The starting design was a nanobody modelled against a DUF6673 domain-containing protein from Oscillospiraceae, with CDR2 and CDR3 lying across the target's helices.

Target sequence: MSLYKFGNFEIEFDPTDVAFVEKYEFAVTKYQERITTVSKEGKASEVMMRICDIFYDVFDSLFGKGTSKKMFGKTNSVDLCAKALKQLANGMNDYSKTLELLPKGTVGSSAKGKK

Starting nanobody: QVQLVESGGGLVQAGGSLRLSCAASGRAFRLIVFGWFRQAPGKEREIVGAIFSASGSTYYADSVRGRVTISRDYAQNTVYLQMNSLKPEDTAVYYCAARSNFRSMFLNEPEAYDYWGQGTQVTVSS

Modelled complex:
């Protein structure tokens, strides 16, 4: 279990829980699609709001509706959203470290010659 | 510790199809993301798409969306890039890349990928 903390927001998650990892991976693919196709039309403030909304949806999809409001309140800051997401990504690295503890050949190994 | 070997490149007519393969060996069980990148002459290396190991979730760049599919054979430790409706502008060296971490949420950053194949040339004639 890992504790994710951002300001006053706290939540426990297990970066080795298969269901959570799959949800996280899906969220990353949707984030990448949206961030690279976000409309640049209009005022800079409107573009920045669209970007914030993309970040909000990541957290809400992972931790439940209303999570981004708890995390950010009324503040719409692209930099703050990016820092929060980077912090979450660092917490997910516990999963990759856990894979290092597994016996050689447990996941994704060549099946040849192991029988 | 990990080796990636691409194959399946070659010359193909516009409108045609080609399937690239990326065989992973060594300590490949740690790989979380596989990416396909390409580099045309005089251009920056750019993402084509990526696949996550656990879920099989995929991402595709806008320039190829709808024309490519990334799939994985977990038993053979092989990742495929199926390309259809090929255009002359798809001509490039195609690279397989992988990483074992969640350090970046950006799938399109080459610097975040730890392992790279040698590349395979794809040439699309008009």
């Amino acid at each position: 279990m890992s504790l994710y903390k951002f300001g006053n927001f706290e939540i426990e998650f297990d970066p080795t829980d298969v269901a959570f990892v799959e949800k996280y991976e899906f969220a990353v693919t949707k984030y990448q699609e949206r961030i690279t196709t976000v409309s640049k039309e209009g005022k800079a403030s409107e573009v920045m709001m669209r970007i914030c909304d993309i970040f909000y949806d990541v957290f809400d999809s992972l931790f439940g509706k209303g999570t981004s409001k708890k995390m950010f309140g009324k503040t719409n800051s692209v930099d703050l959203c990016a820092k929060a997401l980077k912090q979450l990504a660092n917490g997910m690295n516990d999963y990759s470290k856990t894979l290092e503890l597994l016996p050689k050949g447990t996941v994704g190994s060549s099946a040849k010659g192991k029988k | 510790q990990v080796q990636l070997v691409e194959s399946g490149g070659g010359l193909v007519q516009a409108g045609g199809s080609l399937r690239l393969s990326c065989a992973a060996s060594g300590r490949a069980f740690r790989l979380i993301v596989f990416g396909w990148f390409r580099q045309a002459p005089g251009k920056e290396r750019e993402i084509v798409g990526a696949i996550f190991s656990a879920s099989g979730s995929t991402y595709y760049a806008d320039s190829v969306r709808g024309r490519v599919t990334i799939s994985r054979d977990y038993a053979q430790n092989t990742v495929y890039l199926q390309m259809n409706s090929l255009k002359p502008e798809d001509t490039a060296v195609y690279y397989c890349a992988a990483r074992s971490n969640f350090r970046s949420m950006f799938l399109n950053e080459p610097e975040a990928y730890d392992y790279w194949g040698q590349g395979t040339q794809v040439t699309v004639s008009s």

Numbering is sequential along each chain, without an antibody scheme. In CDR2, Phe52 and Ser55 met the target around Glu25. In CDR3, Phe102 lay against target Tyr24, Met92 and Tyr95, while Met105, Phe106 and Leu107 covered target Val28, Tyr31 and Gln32. All structures here were predicted, and every outcome was computed from them rather than measured.

The first step changed Phe52 to Asn and Ser53 to His. Phe52 had rested on target Glu25, Val28 and Thr29, while Ser53 had no consistent partner. The variant ranked far worse than the start and yielded no reliable pose. A small polar amide probably could not replace the ring's broad contact, though His53 may have contributed.

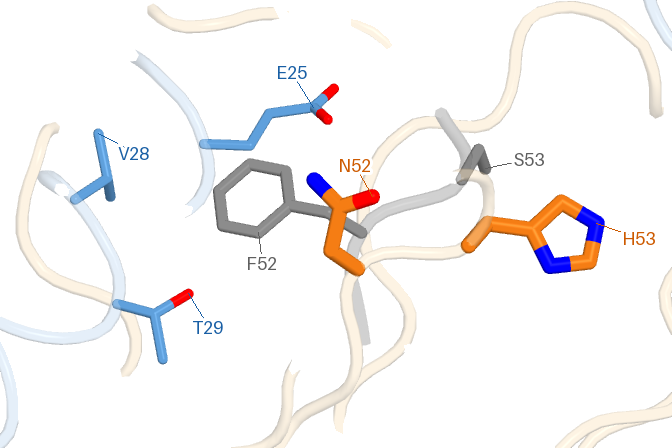
Phe52 to Asn and Ser53 to His near target Glu25, Val28 and Thr29, with old side chains gray, new ones orange and target residues blue. Here and below, any dashes link polar atoms that lie close in one sampled model; the description keeps to bonds found in a majority of the models.

Step 2 combined Ala54 to Ile with Phe102 to Tyr. Ala54 had only grazed the target, whereas Phe102 had packed there and formed a backbone hydrogen bond to target Asn93. Predicted affinity increased, making this the running best. Ile54 reached target Val21 and Tyr95, and Tyr102 kept the backbone bond while adding a hydrogen bond to target Glu25. Either the extra nonpolar contact or the new hydroxyl could explain the gain.

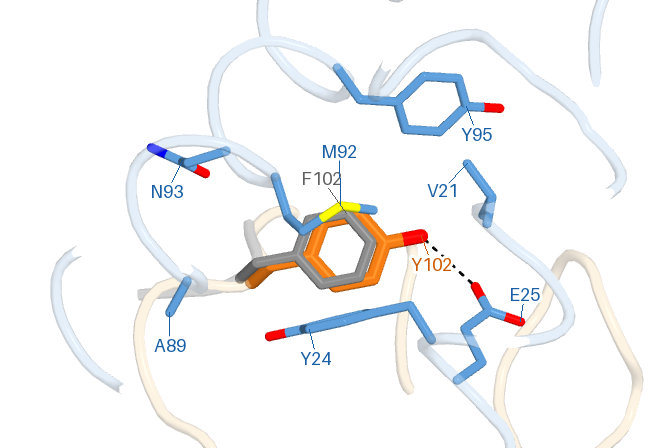
Phe102 to Tyr among target Tyr24, Glu25, Met92, Asn93 and Tyr95.

Step 3 changed Thr58 to Val, at the interface's edge, and Met105 to Phe, where methionine had contacted target Tyr24, Val28 and Tyr31. The ranking was essentially unchanged, and neither edit was kept. Phe105 added target Val58 and Leu85, but binder Asn108 lost its hydrogen bond to target Gln32, perhaps offsetting that packing.

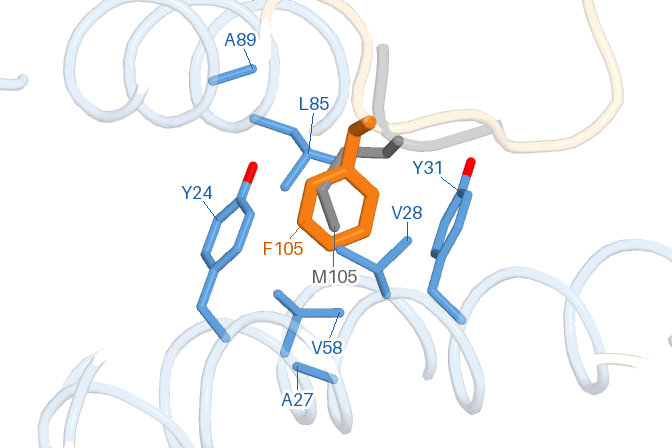
Met105 to Phe beside target Tyr24, Val28, Tyr31, Val58 and Leu85.

Next came Arg30 to Val in CDR1 and Asn108 to Arg in CDR3, replacing contacts with target Glu100 and Gln32, respectively. The pair was predicted to destabilize the complex. Val30 scarcely reached that glutamate, and Arg108 lay against target Gln32 and Thr36 without the hydrogen bond. Both edits gave up an interaction, so either could have been responsible.

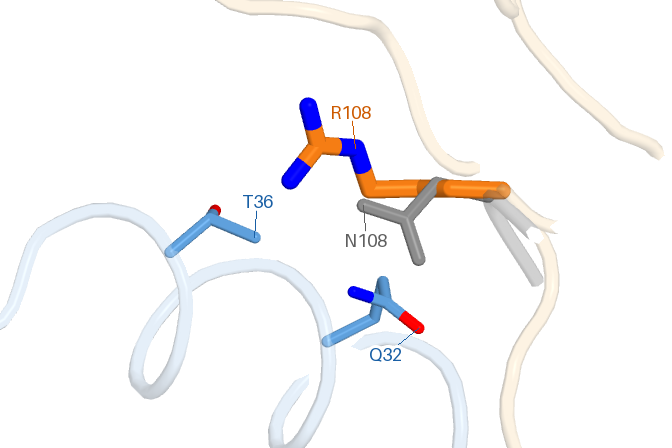
Asn108 to Arg beside target Gln32 and Thr36.

Step 5 made Ser55 to Tyr and Ser57 to Phe. Ser55 had touched target Glu22 and bonded to target Glu25 through both backbone and side chain; Ser57 had brushed the same helix. Predicted affinity decreased sharply, and no dependable pose emerged. A bulky ring at 55 may have disrupted the close hydrogen bonding.

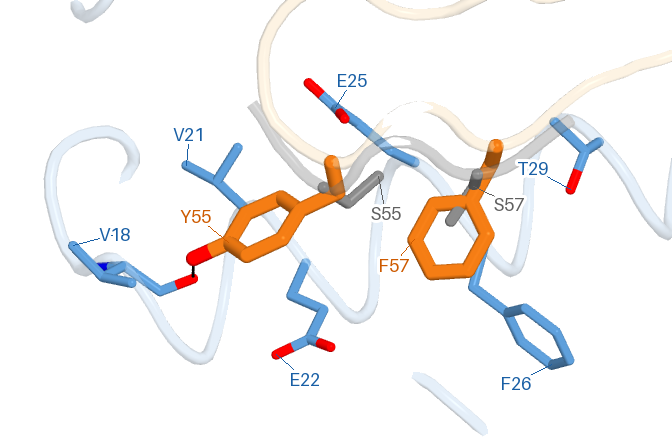
Ser55 to Tyr and Ser57 to Phe near target Glu22, Glu25, Phe26 and Thr29.

Step 6 paired Ser55 to Arg, at the same contact, with Thr58 to Asp, where threonine had skimmed target Thr29 and Glu33. This ranked far worse, again without a credible pose. Arginine complemented the nearby glutamates in charge but was probably too long, and Asp58 may have been repelled by target Glu33.

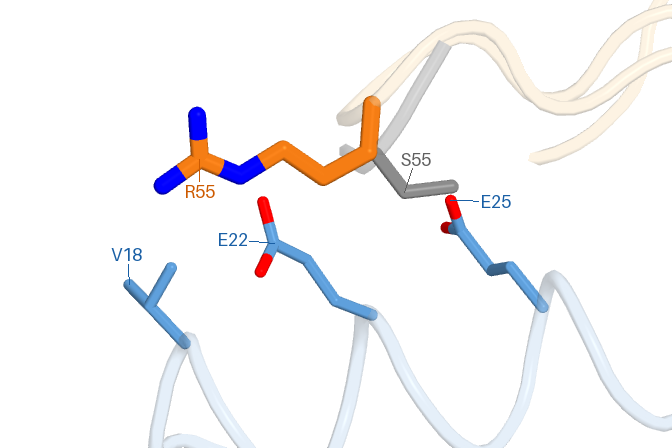
Ser55 to Arg near target Val18, Glu22 and Glu25.

Step 7 introduced Ile32 to His, Leu107 to Thr and Asn108 to Ser. Ile32 had been marginal, Leu107 had covered target Val28, Thr29 and Gln32, and Asn108 had bonded to that glutamine. The trio was predicted to destabilize the complex greatly. His32 and Thr107 gained hydrogen bonds to target Ser96 and Gln32, respectively, but the leucine's packing on target Val28 and Thr29 disappeared, as did the bond from 108. New polar contacts apparently did not repay those losses.

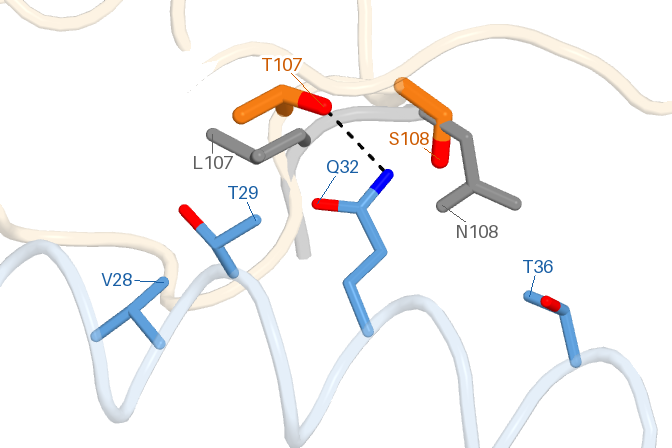
Leu107 to Thr and Asn108 to Ser beside target Val28, Thr29 and Gln32.

In step 8, Phe29 to His altered a faint contact with target Val107, and Phe52 to Asp replaced the ring over target Glu25, Val28 and Thr29. Predicted affinity fell steeply, leaving no trustworthy pose. Aspartate likely both removed packing and put a negative charge beside the glutamate.

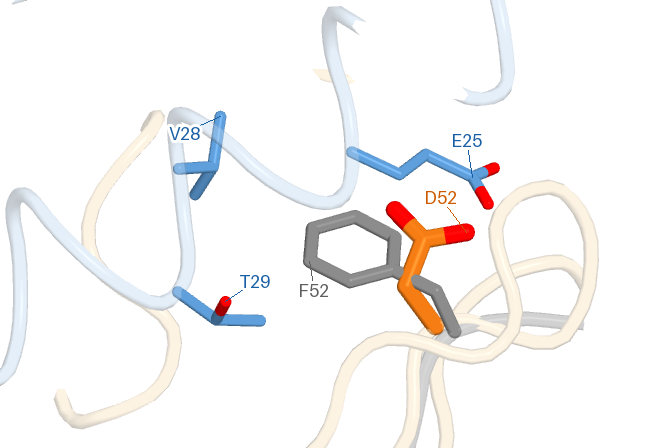
Phe52 to Asp, laid onto the earlier design's pose, near target Glu25, Val28 and Thr29.

Step 9 made Tyr59 to His and Phe106 to Thr. Tyr59 had spanned target Thr29, Gln32 and Glu33, and Phe106 had touched target Tyr31 and Ile35. The design ranked worse. His59 no longer reached target Glu33, binder Arg65 lost its salt bridge to that residue, and Thr106 made almost no contact. The smaller side chains probably left this end of the helix poorly covered.

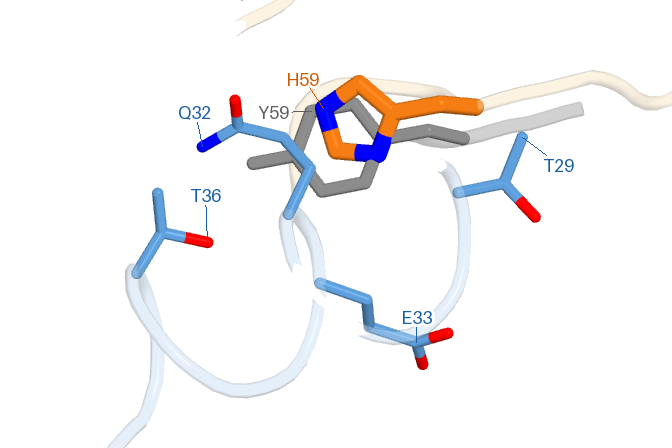
Tyr59 to His beside target Thr29, Gln32 and Glu33.

Step 10 edited three residues that only skimmed the target: Phe29 to Val, Ser57 to Tyr and Asn101 to Gly. Predicted affinity held about level, and the running best stayed. Tyr57 packed against target Glu22, Glu25 and Phe26, while binder Tyr59 and Leu107 slipped off target Thr29. A ring could evidently fit at 57, pointing to Tyr55 as the likelier problem in step 5.

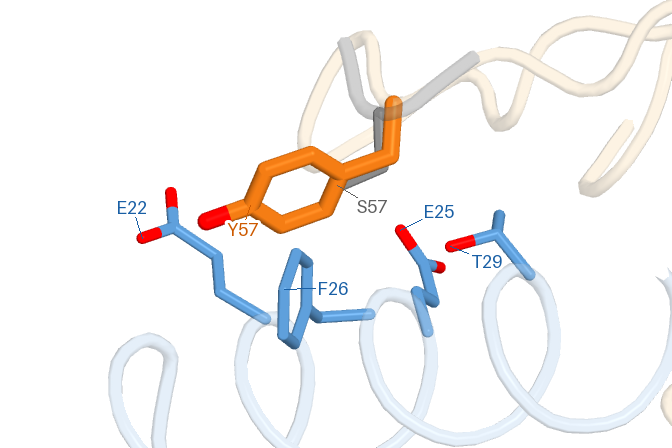
Ser57 to Tyr beside target Glu22, Glu25, Phe26 and Thr29.

Step 11 combined Met105 to Phe, Phe106 to His and Asn108 to Asp, where the old residues had met the target around Val28, Tyr31 and Gln32. The set was predicted to stabilize the complex and became the running best. Phe105 extended to target Ala27, Val58 and Leu85, His106 stayed on target Tyr31, and Asp108 both bonded to and packed against target Gln32. Unlike in step 3, the larger nonpolar contact came with that bond intact, which may explain the difference.

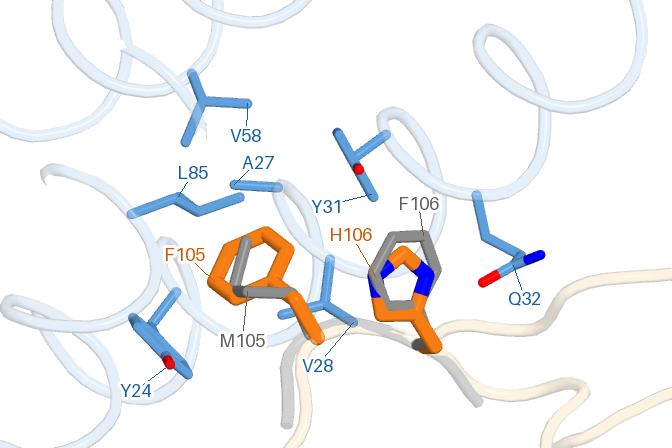
Met105 to Phe and Phe106 to His near target Val28, Tyr31, Gln32 and Leu85.

Step 12 changed Leu31 to Pro, at a position with no steady contact, and Arg103 to Gly, where arginine had grazed target Ala89. It ranked better, and both edits were carried forward. Gly103 formed a backbone hydrogen bond to target Lys86, and binder Phe105 traded target Tyr24, Val28 and Val58 for Phe55, Ala82 and Lys86. Glycine may have let CDR3 settle closer, although Pro31 could have helped by stiffening CDR1.

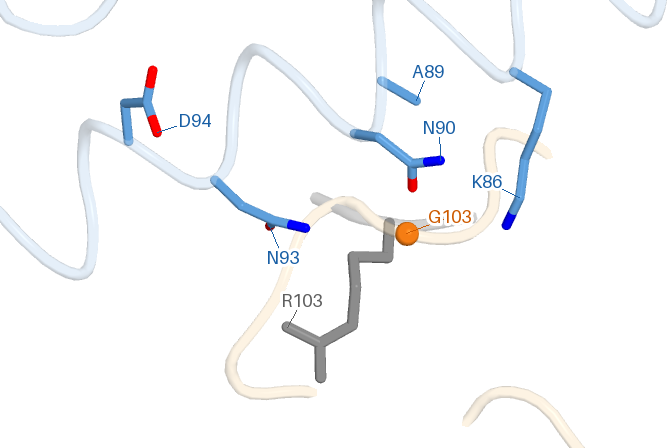
Arg103 to Gly near target Lys86, Ala89, Asn90 and Asn93.

Step 13 made Ile54 to Ala and Asp108 to Pro, where the old residues had packed on target Val21 and Tyr95 and bonded to target Gln32, respectively. Predicted affinity decreased greatly, with no reliable pose. Since the start had accommodated Ala54, proline was the stronger suspect: it lacks a polar side chain and constrains the backbone.

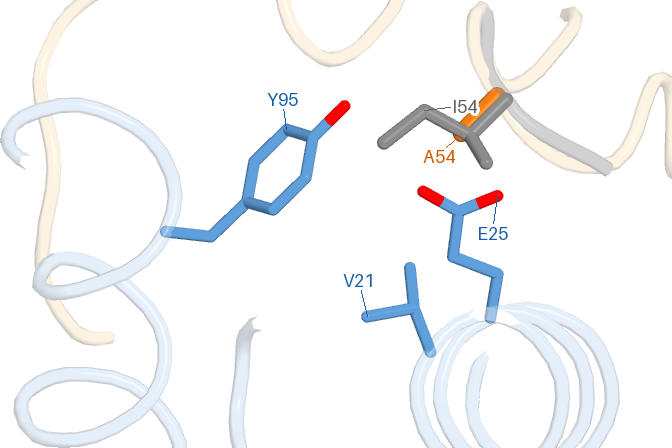
Ile54 to Ala, laid onto the earlier design's pose, near target Val21, Glu25 and Tyr95.

Step 14 brought together Phe52 to Asn, Ser100 to Gln and Asp108 to Ser. These residues had, in turn, covered target Val28 and its neighbors, brushed target Ser96 and bonded to target Gln32. The variant ranked far worse and could not be placed confidently, consistent with earlier losses involving Asn52 or Ser108.

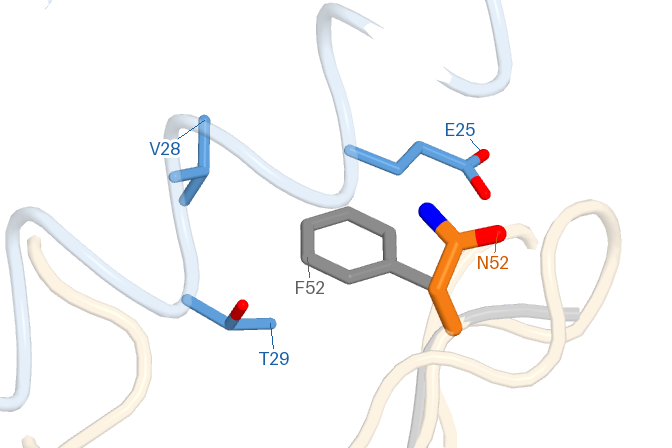
Phe52 to Asn, laid onto the earlier design's pose, near target Glu25, Val28 and Thr29.

Step 15 made Ile54 to Leu, Tyr59 to His and Ser104 to Tyr. Ile54 had contacted target Val21 and Tyr95, Tyr59 target Gln32 and Glu33, and Ser104, faintly, target Lys86. Strong destabilization of the complex was predicted. With no dependable pose, contacts could not identify the cause, though Tyr104 may have crowded CDR3.

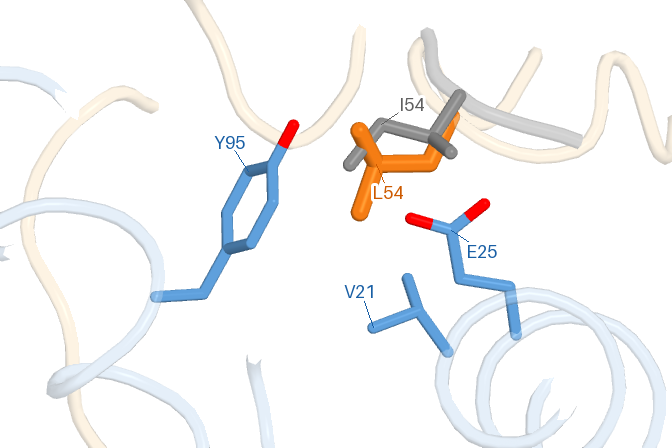
Ile54 to Leu, laid onto the earlier design's pose, near target Val21, Glu25 and Tyr95.

Step 16 combined Arg30 to Thr and Thr58 to Tyr, both at marginal contacts, with Ser55 to Arg at the hydrogen bonds to target Glu25. Predicted affinity dropped heavily. Arg55 formed a salt bridge with target Glu22 but lost both bonds, and binder Ile54 left target Val21. The charge pair seemed a poor substitute for serine's close fit.

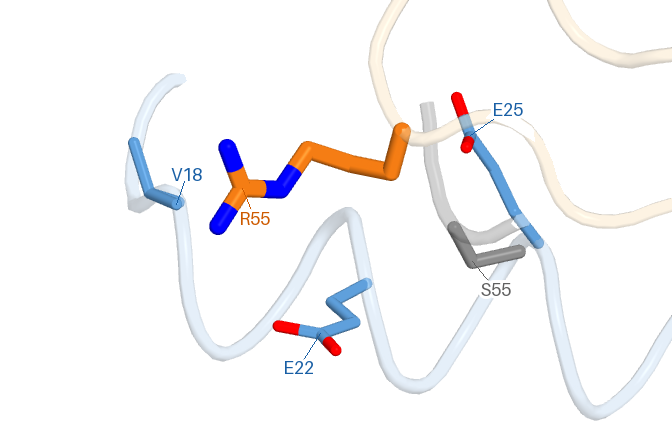
Ser55 to Arg beside target Val18, Glu22 and Glu25.

Step 17 made Tyr59 to Pro and Gly103 to Glu, where tyrosine had lain on target Gln32 and Glu33 and glycine had bonded to target Lys86. The result ranked far worse. The pose shifted, Pro59 touched only target Thr29, and the backbone bond from 103 vanished. Binder Phe105 also left target Phe55 and Ala82, suggesting that the CDR3 fit from step 12 had come undone.

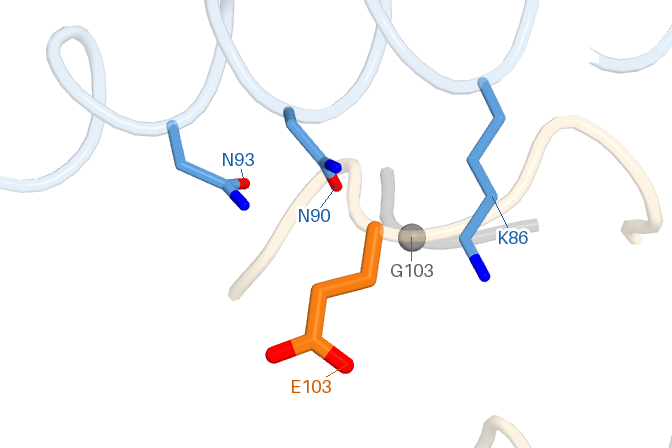
Gly103 to Glu near target Lys86, Asn90 and Asn93.

The best design overall came from step 12 and carried the edits of steps 2, 11 and 12. It ranked far better than the start, with a confidently predicted interface.

Final nanobody: QVQLVESGGGLVQAGGSLRLSCAASGRAFRPIVFGWFRQAPGKEREIVGAIFSISGSTYYADSVRGRVTISRDYAQNTVYLQMNSLKPEDTAVYYCAARSNYGSFHLDEPEAYDYWGQGTQVTVSS

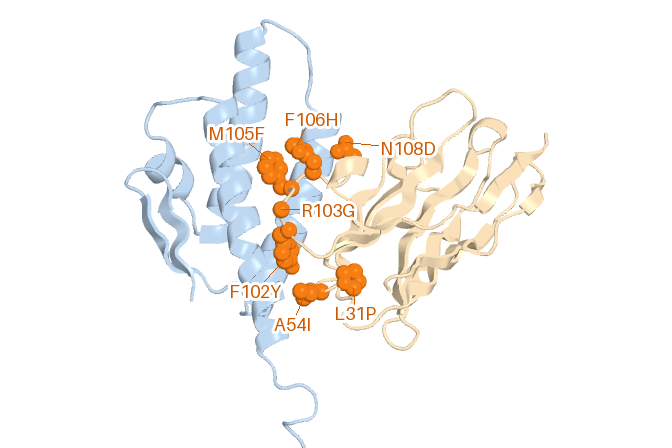
The final complex, with the target pale blue, the binder pale orange and side chains that differ from the start as orange spheres.

The predictions favored a binder combining nonpolar packing with short hydrogen bonds to target Glu25 and Gln32, though no edit was tested alone. In CDR2, that meant an aromatic at 52 over target Val28, isoleucine at 54 against target Val21 and Tyr95, a small hydroxyl at 55 for target Glu25, and tyrosine at 59 reaching target Glu33. In CDR3, they favored tyrosine at 102, glycine at 103 beside target Lys86, phenylalanine at 105 between target Tyr31 and Leu85, a ring at 106, leucine at 107, and aspartate or asparagine at 108 to bond with target Gln32. They weighed against small polar residues at 52 or 107, bulk at 55, histidine or proline at 59, and charged additions that displaced existing hydrogen bonds.